Researcher: The target is the pentacotripeptide-repeat region of a PRORP domain-containing protein from Selaginella moellendorffii.

Target sequence: MKDLVSWTTMVVALGHGKRSLELFRRMEQEGLEPDTTSLLSVLGACSHEGMLEQGCCFFRSMESDYGITPRQEHYCCLIDILGKSGHTERAEALIQVMPWLADGASWGAFLGACRLHSRVTQGIRAARGLHEVDYDDPASHLLVMDMILHSKN

Starting minibinder: MSRRERDDRRAEYLRRKAEEAYERIRDKDPEKYEFAKRFVEVMFEGIDNGADADDAFDFIEGYLDRLLRR

Modeller: All structures and changes in binding here are computed, and none has been confirmed by measurement.

Researcher: What does R26K/R66G do to the binder in the first step?

Modeller: Computed binding goes up, and this becomes the working design. Position 26, in helix 1, has no lasting target contact either way. In helix 3, glycine gives up R66's contact and backbone hydrogen bond with target Y135, and its salt bridge to target D136. The contacts don't explain the gain.

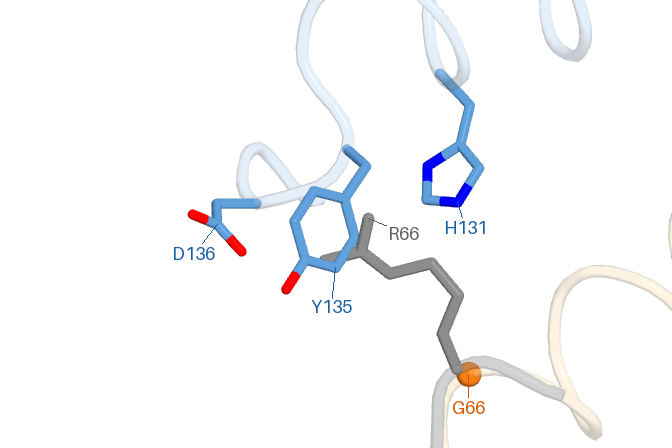
R66G near target H131, Y135 and D136, with the old side chain gray, the new residue orange and the target's residues blue. The close-ups each come from a single predicted structure, whose polar contacts are dashed; the text follows the consensus of the predictions, so the two can differ.

Researcher: And R38V/A51Q?

Modeller: The binder is much less likely to bind, by the model, and has no reliable placement. R38 in helix 2 had rested against target M145, while loop residue A51 only grazed target V120, T121 and I124. Valine may fall short, or glutamine may crowd the loop.

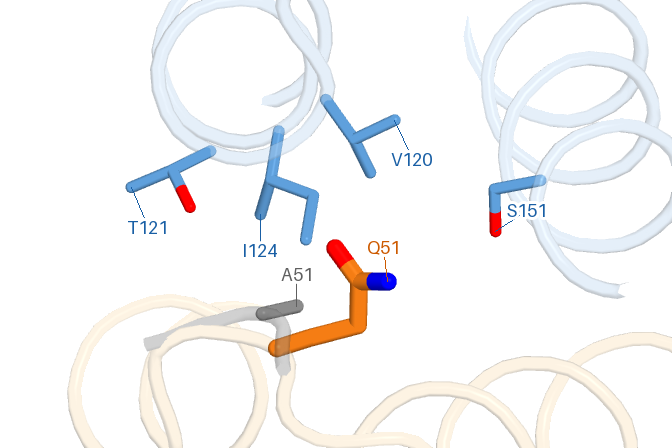
A51Q beside target V120, T121, I124 and S151.

Researcher: What about F35A/V42I, both in helix 2?

Modeller: Computed binding drops sharply, leaving no trustworthy pose. F35 covered target H141, L142 and M145, and V42 sat against target M145, I148 and L149. Losing an aromatic ring from this largely hydrophobic surface is a plausible cause, though isoleucine's extra carbon could also matter.

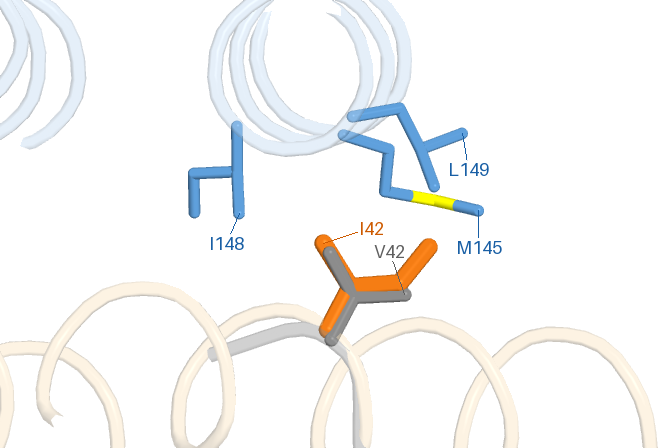
V42I with target M145, I148 and L149.

Researcher: How does V42F/D58L fare?

Modeller: It is far less likely to bind, by the model, which cannot place it with confidence. Phenylalanine may be too bulky for valine's hydrophobic site. Leucine in helix 3 also cannot make D58's salt bridge to target R128.

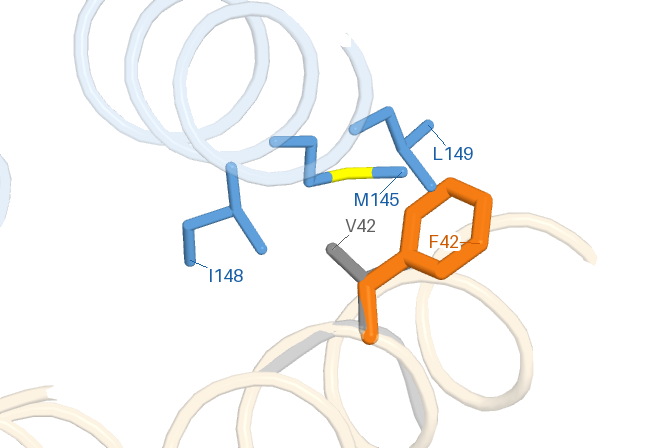
V42F laid onto the earlier design's pose, near target M145, I148 and L149.

Researcher: Next is D52E/D58P.

Modeller: Computed binding is about the same, so the working design stays. In the loop, E52 keeps the contact and backbone hydrogen bond with target T121. P58 still touches target R128, without a salt bridge. That suggests the bridge is dispensable, and makes V42F the likelier problem in the previous step.

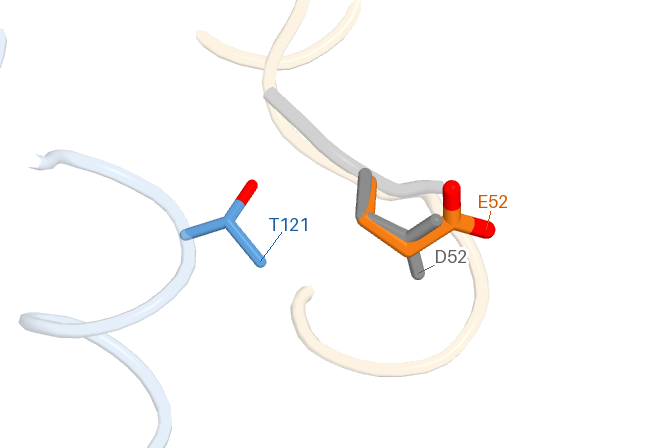
D52E next to target T121.

Researcher: What happens with F39I/A51L?

Modeller: Computed binding falls steeply, and no dependable pose emerges. F39 in helix 2 lay across target H141 and M145, and isoleucine may not replace its broad, flat face. Leucine might also overfill the space at binder position 51.

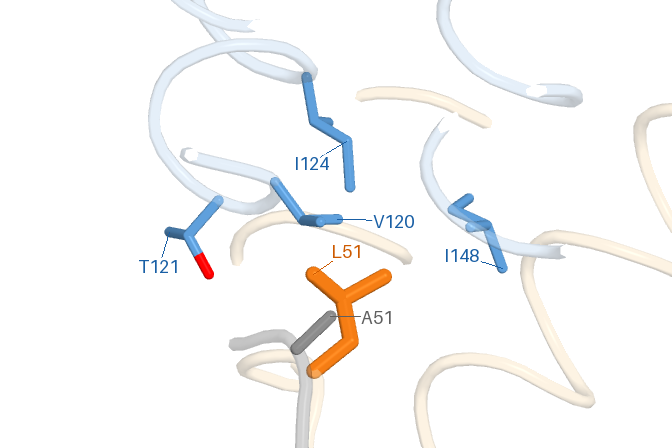
A51L among target V120, T121, I124 and I148.

Researcher: And D55E/Y63F in helix 3?

Modeller: By the model, this binder is much less likely to bind, and its placement is uncertain. D55 formed salt bridges with target R125 and R128, and Y63 leaned on target H141. Glutamate keeps the charge but moves it outward, while phenylalanine keeps the ring but drops the hydroxyl. Either could be responsible.

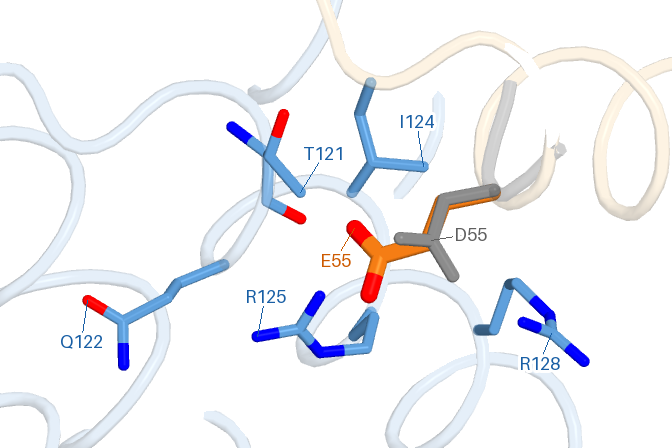
D55E laid onto the earlier design's pose, near target T121, R125 and R128.

Researcher: What does E45M/A51V give?

Modeller: Computed binding holds roughly level, and the pair is not adopted. In helix 2, E45's salt bridge to target K152 gives way to a faint methionine contact with target L149. V51 settles against target I124, and binder M43 gains contact with target I148. These hydrophobic contacts may offset the lost bridge, or none may matter much.

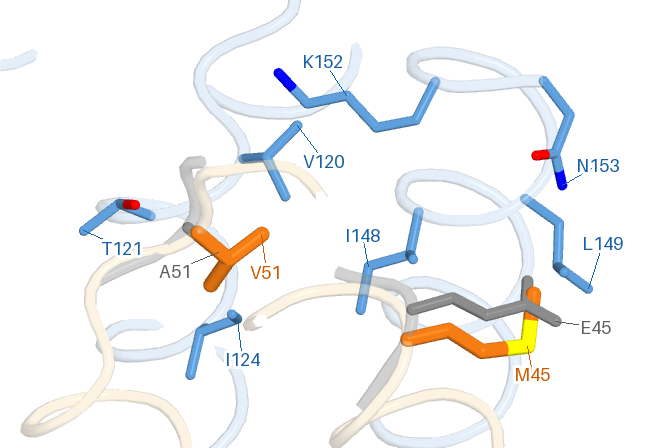
A51V and E45M with target I124, I148, L149 and K152.

Researcher: How about V42M/A56L?

Modeller: Computed binding goes down a long way, with no credible pose. Methionine is longer than the valine that met target M145, I148 and L149. A56 in helix 3 only brushed target I124, yet there may be no room for leucine. I suspect crowding at one or both sites.

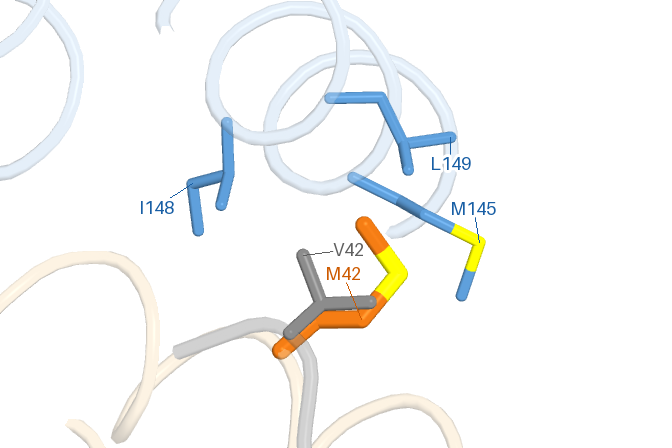
V42M beside target M145, I148 and L149.

Researcher: What comes of F59Y/G62S?

Modeller: The binder is more likely to bind, by the model, and this is the new working design. Y59 in helix 3 keeps phenylalanine's contacts with target I124, A127, R128, H141 and V144, and also reaches H131. It adds hydrogen bonds to target S140 and H141, including H141's backbone. S62 hydrogen-bonds to target E132, where glycine had no stable contact. Both hydroxyls seem to find polar partners without sacrificing packing, so the credit can't be divided.

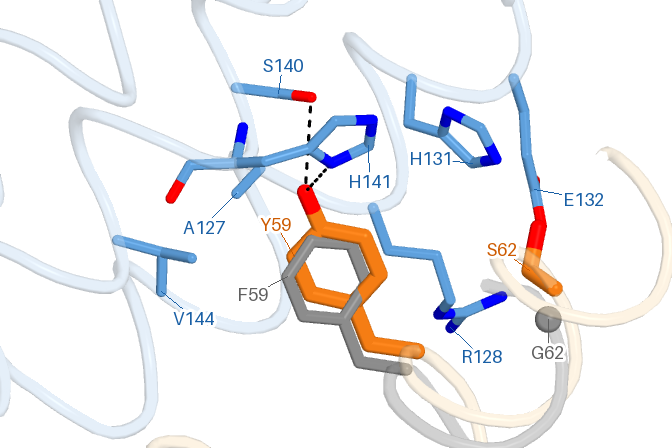
F59Y and G62S with target R128, H131, E132, S140, H141 and V144.

Researcher: And A51S/D52P in the loop?

Modeller: Computed binding goes down, so the pair is dropped. S51 makes only light contacts, with target V120, I124 and I148. P52 still touches target T121 but loses the backbone hydrogen bond. Proline has no amide hydrogen to donate, which may explain the decline.

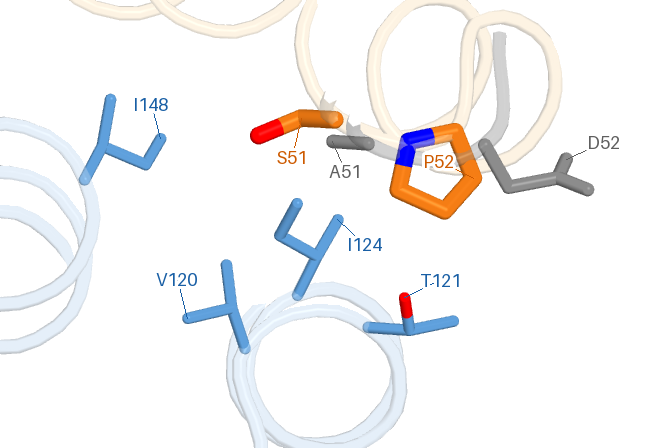
A51S and D52P near target V120, T121, I124 and I148.

Researcher: What does R38E/D52N do?

Modeller: It makes the binder far less likely to bind, by the model. E38 loses arginine's now faint contacts with target M145 and L149, and N52's backbone bonds to target N153 instead of T121. The binder shifts, pulling its F35 off target M145 and its V42 off I148 and L149. A new salt bridge from binder K32 to target D136 apparently cannot compensate.

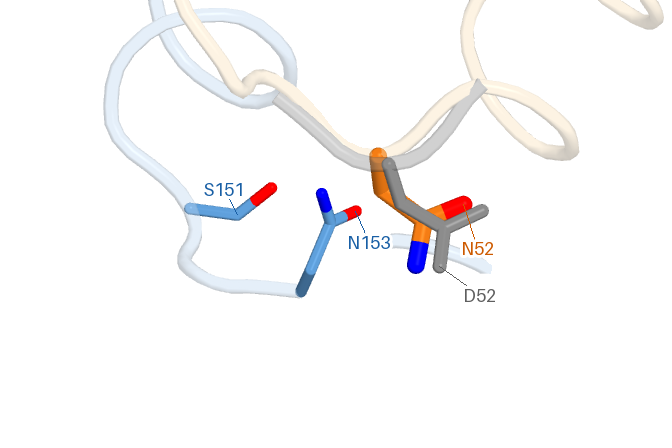
D52N near target S151 and N153, with the old binder laid onto the new pose.

Researcher: What about R38W/D58N?

Modeller: Computed binding is much lower. W38 lies against target L142 and M145, while N58 only skims target R128. The binder shifts as in the previous step, with the same losses at its F35 and V42. Tryptophan's new contacts may come at the expense of the original hydrophobic fit, though asparagine could contribute.

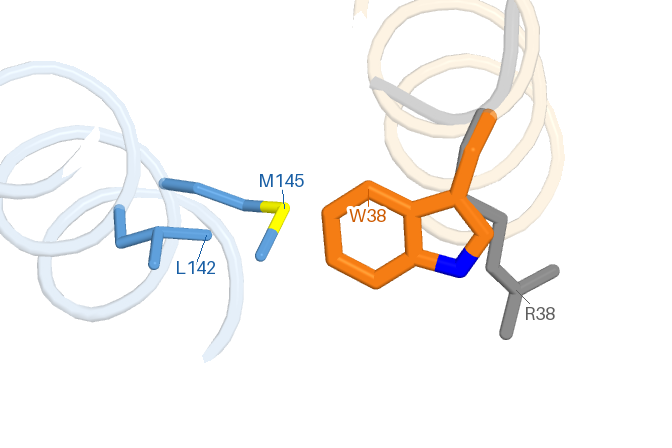
W38 from R38W beside target L142 and M145, with the old binder laid onto the new pose.

Researcher: How does V42T/D55Y turn out?

Modeller: Computed binding drops heavily. The more polar T42 keeps target M145 but loses I148 and L149. Y55 trades the salt bridge with target R125 for contact with V120 and I148 and a hydrogen bond to T121. The binder moves, and its D52 lets go of T121. Both the hydrophobic fit and the charge pairing suffer, so either may drive the loss.

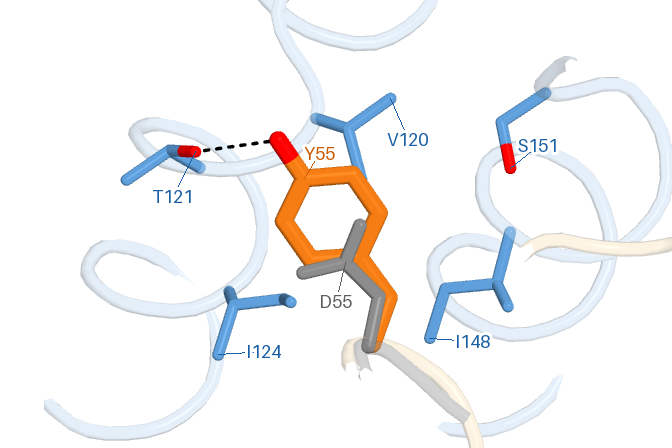
D55Y near target V120, T121 and I148, with the old binder laid onto the new pose.

Researcher: And N49H/A56D?

Modeller: By the model, binding becomes much less likely. H49 in helix 2 loses asparagine's slight contact with target N153. D56 grazes target I124, as alanine did, but puts a charge beside a hydrophobic side chain. That may unsettle the nearby loop, since binder D52 loses its hold on target T121.

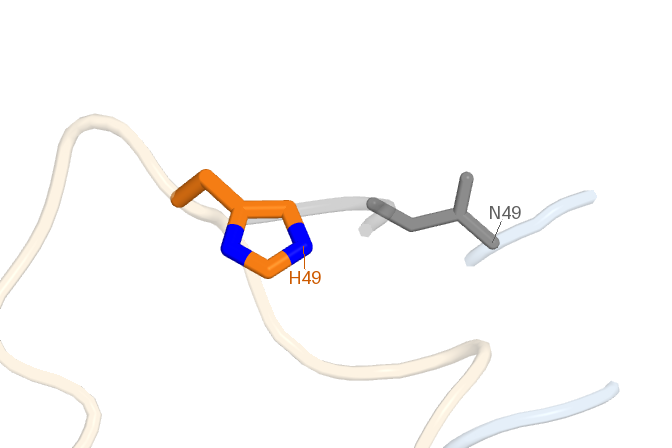
N49H with the old binder laid onto the new pose, and no target residue close enough to draw.

Researcher: What follows from M43H/D65R?

Modeller: A large fall in computed binding. M43 in helix 2 rested on target I124, whereas histidine meets I148. Position 65 in helix 3 stays clear of the target. Binder Y59 loses contact with target H131 and its hydrogen bonds to S140 and H141's backbone. Replacing flexible methionine with a polar ring may disturb how that tyrosine sits.

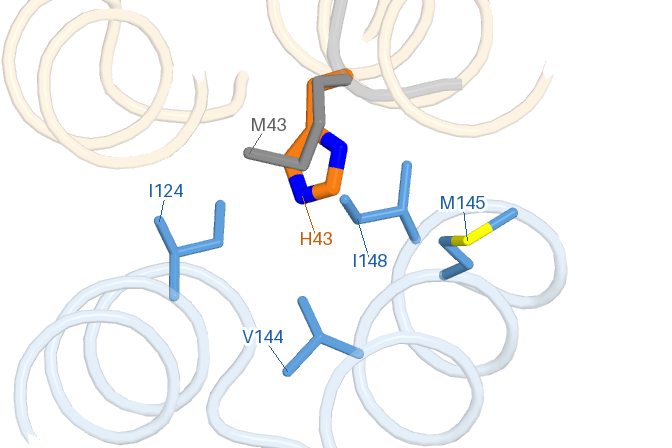
M43H among target I124, V144, M145 and I148.

Researcher: What about E45Q/G66H?

Modeller: Computed binding rises, and this becomes the working design. Q45 just brushes target L149, as E45 did by this stage. H66 rests against target Y135, which glycine did not reach, and binder S62 gains a hydrogen bond to target H131. Ring against ring plausibly steadies this end of helix 3, although removing the charge at 45 may also help.

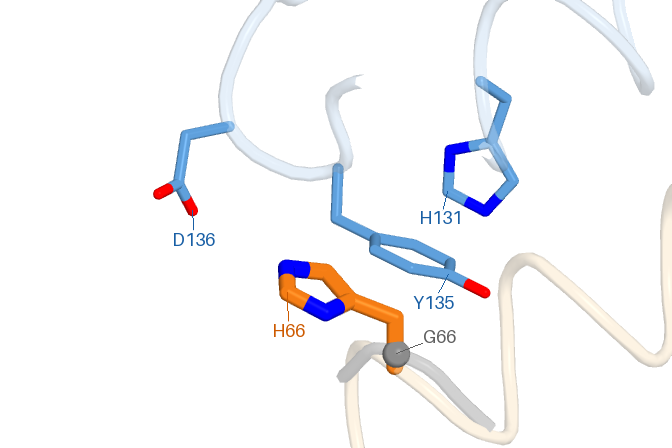
G66H beside target H131, Y135 and D136.

Researcher: And V42Y/D52H?

Modeller: That binder is far less likely to bind, by the model, and the working design stands. Y42 holds only target M145, and H52 leaves target T121 for S151 and N153. As the binder shifts, its F35 loses target M145 and its D55 loses R125. The larger rings may not fit the original arrangement.

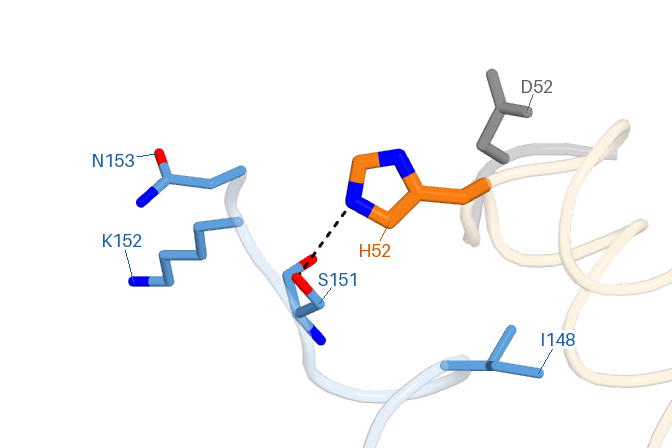
D52H near target S151 and N153, with the old binder laid onto the new pose.

Researcher: Which design is best overall?

Modeller: The one carrying R26K/E45Q/F59Y/G62S/R66H. Its predicted interface is confident, and by the model it is far more likely to bind than the starting design.

Final sequence: MSRRERDDRRAEYLRRKAEEAYERIKDKDPEKYEFAKRFVEVMFQGIDNGADADDAFDYIESYLDHLLRR

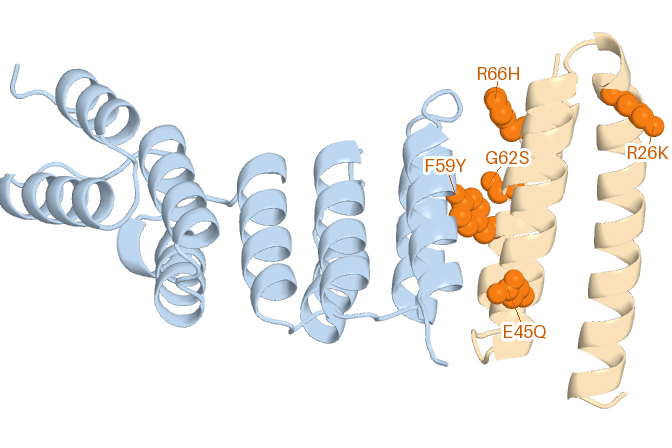
The final complex, with the target pale blue, the binder pale orange and the side chains that differ from the start as orange spheres.

Researcher: So what does this target want from a binder?

Modeller: The predictions favor a hydrophobic face on helix 2: aromatic F35 and F39 over target H141 and M145, compact V42 against target M145, I148 and L149, and flexible M43 on target I124. In the loop, they favor aspartate or glutamate at 52, with its backbone bonded to target T121.

On helix 3, they favor a short acid at 55 for target R125, and tyrosine at 59, combining packing with hydrogen bonds to target S140 and H141. Small, polar S62 suits target H131 and E132, while the rings of Y63 and H66 meet target H141 and Y135. Salt bridges from binder positions 45, 58 and 66 appear unnecessary.

The predictions argue against replacing V42 or R38, going larger than valine at 51, putting bulk or charge at 56, and loosening the loop from target T121. New contacts that came with a shifted binder never improved computed binding. Because every step paired substitutions, these preferences for individual positions remain inferences.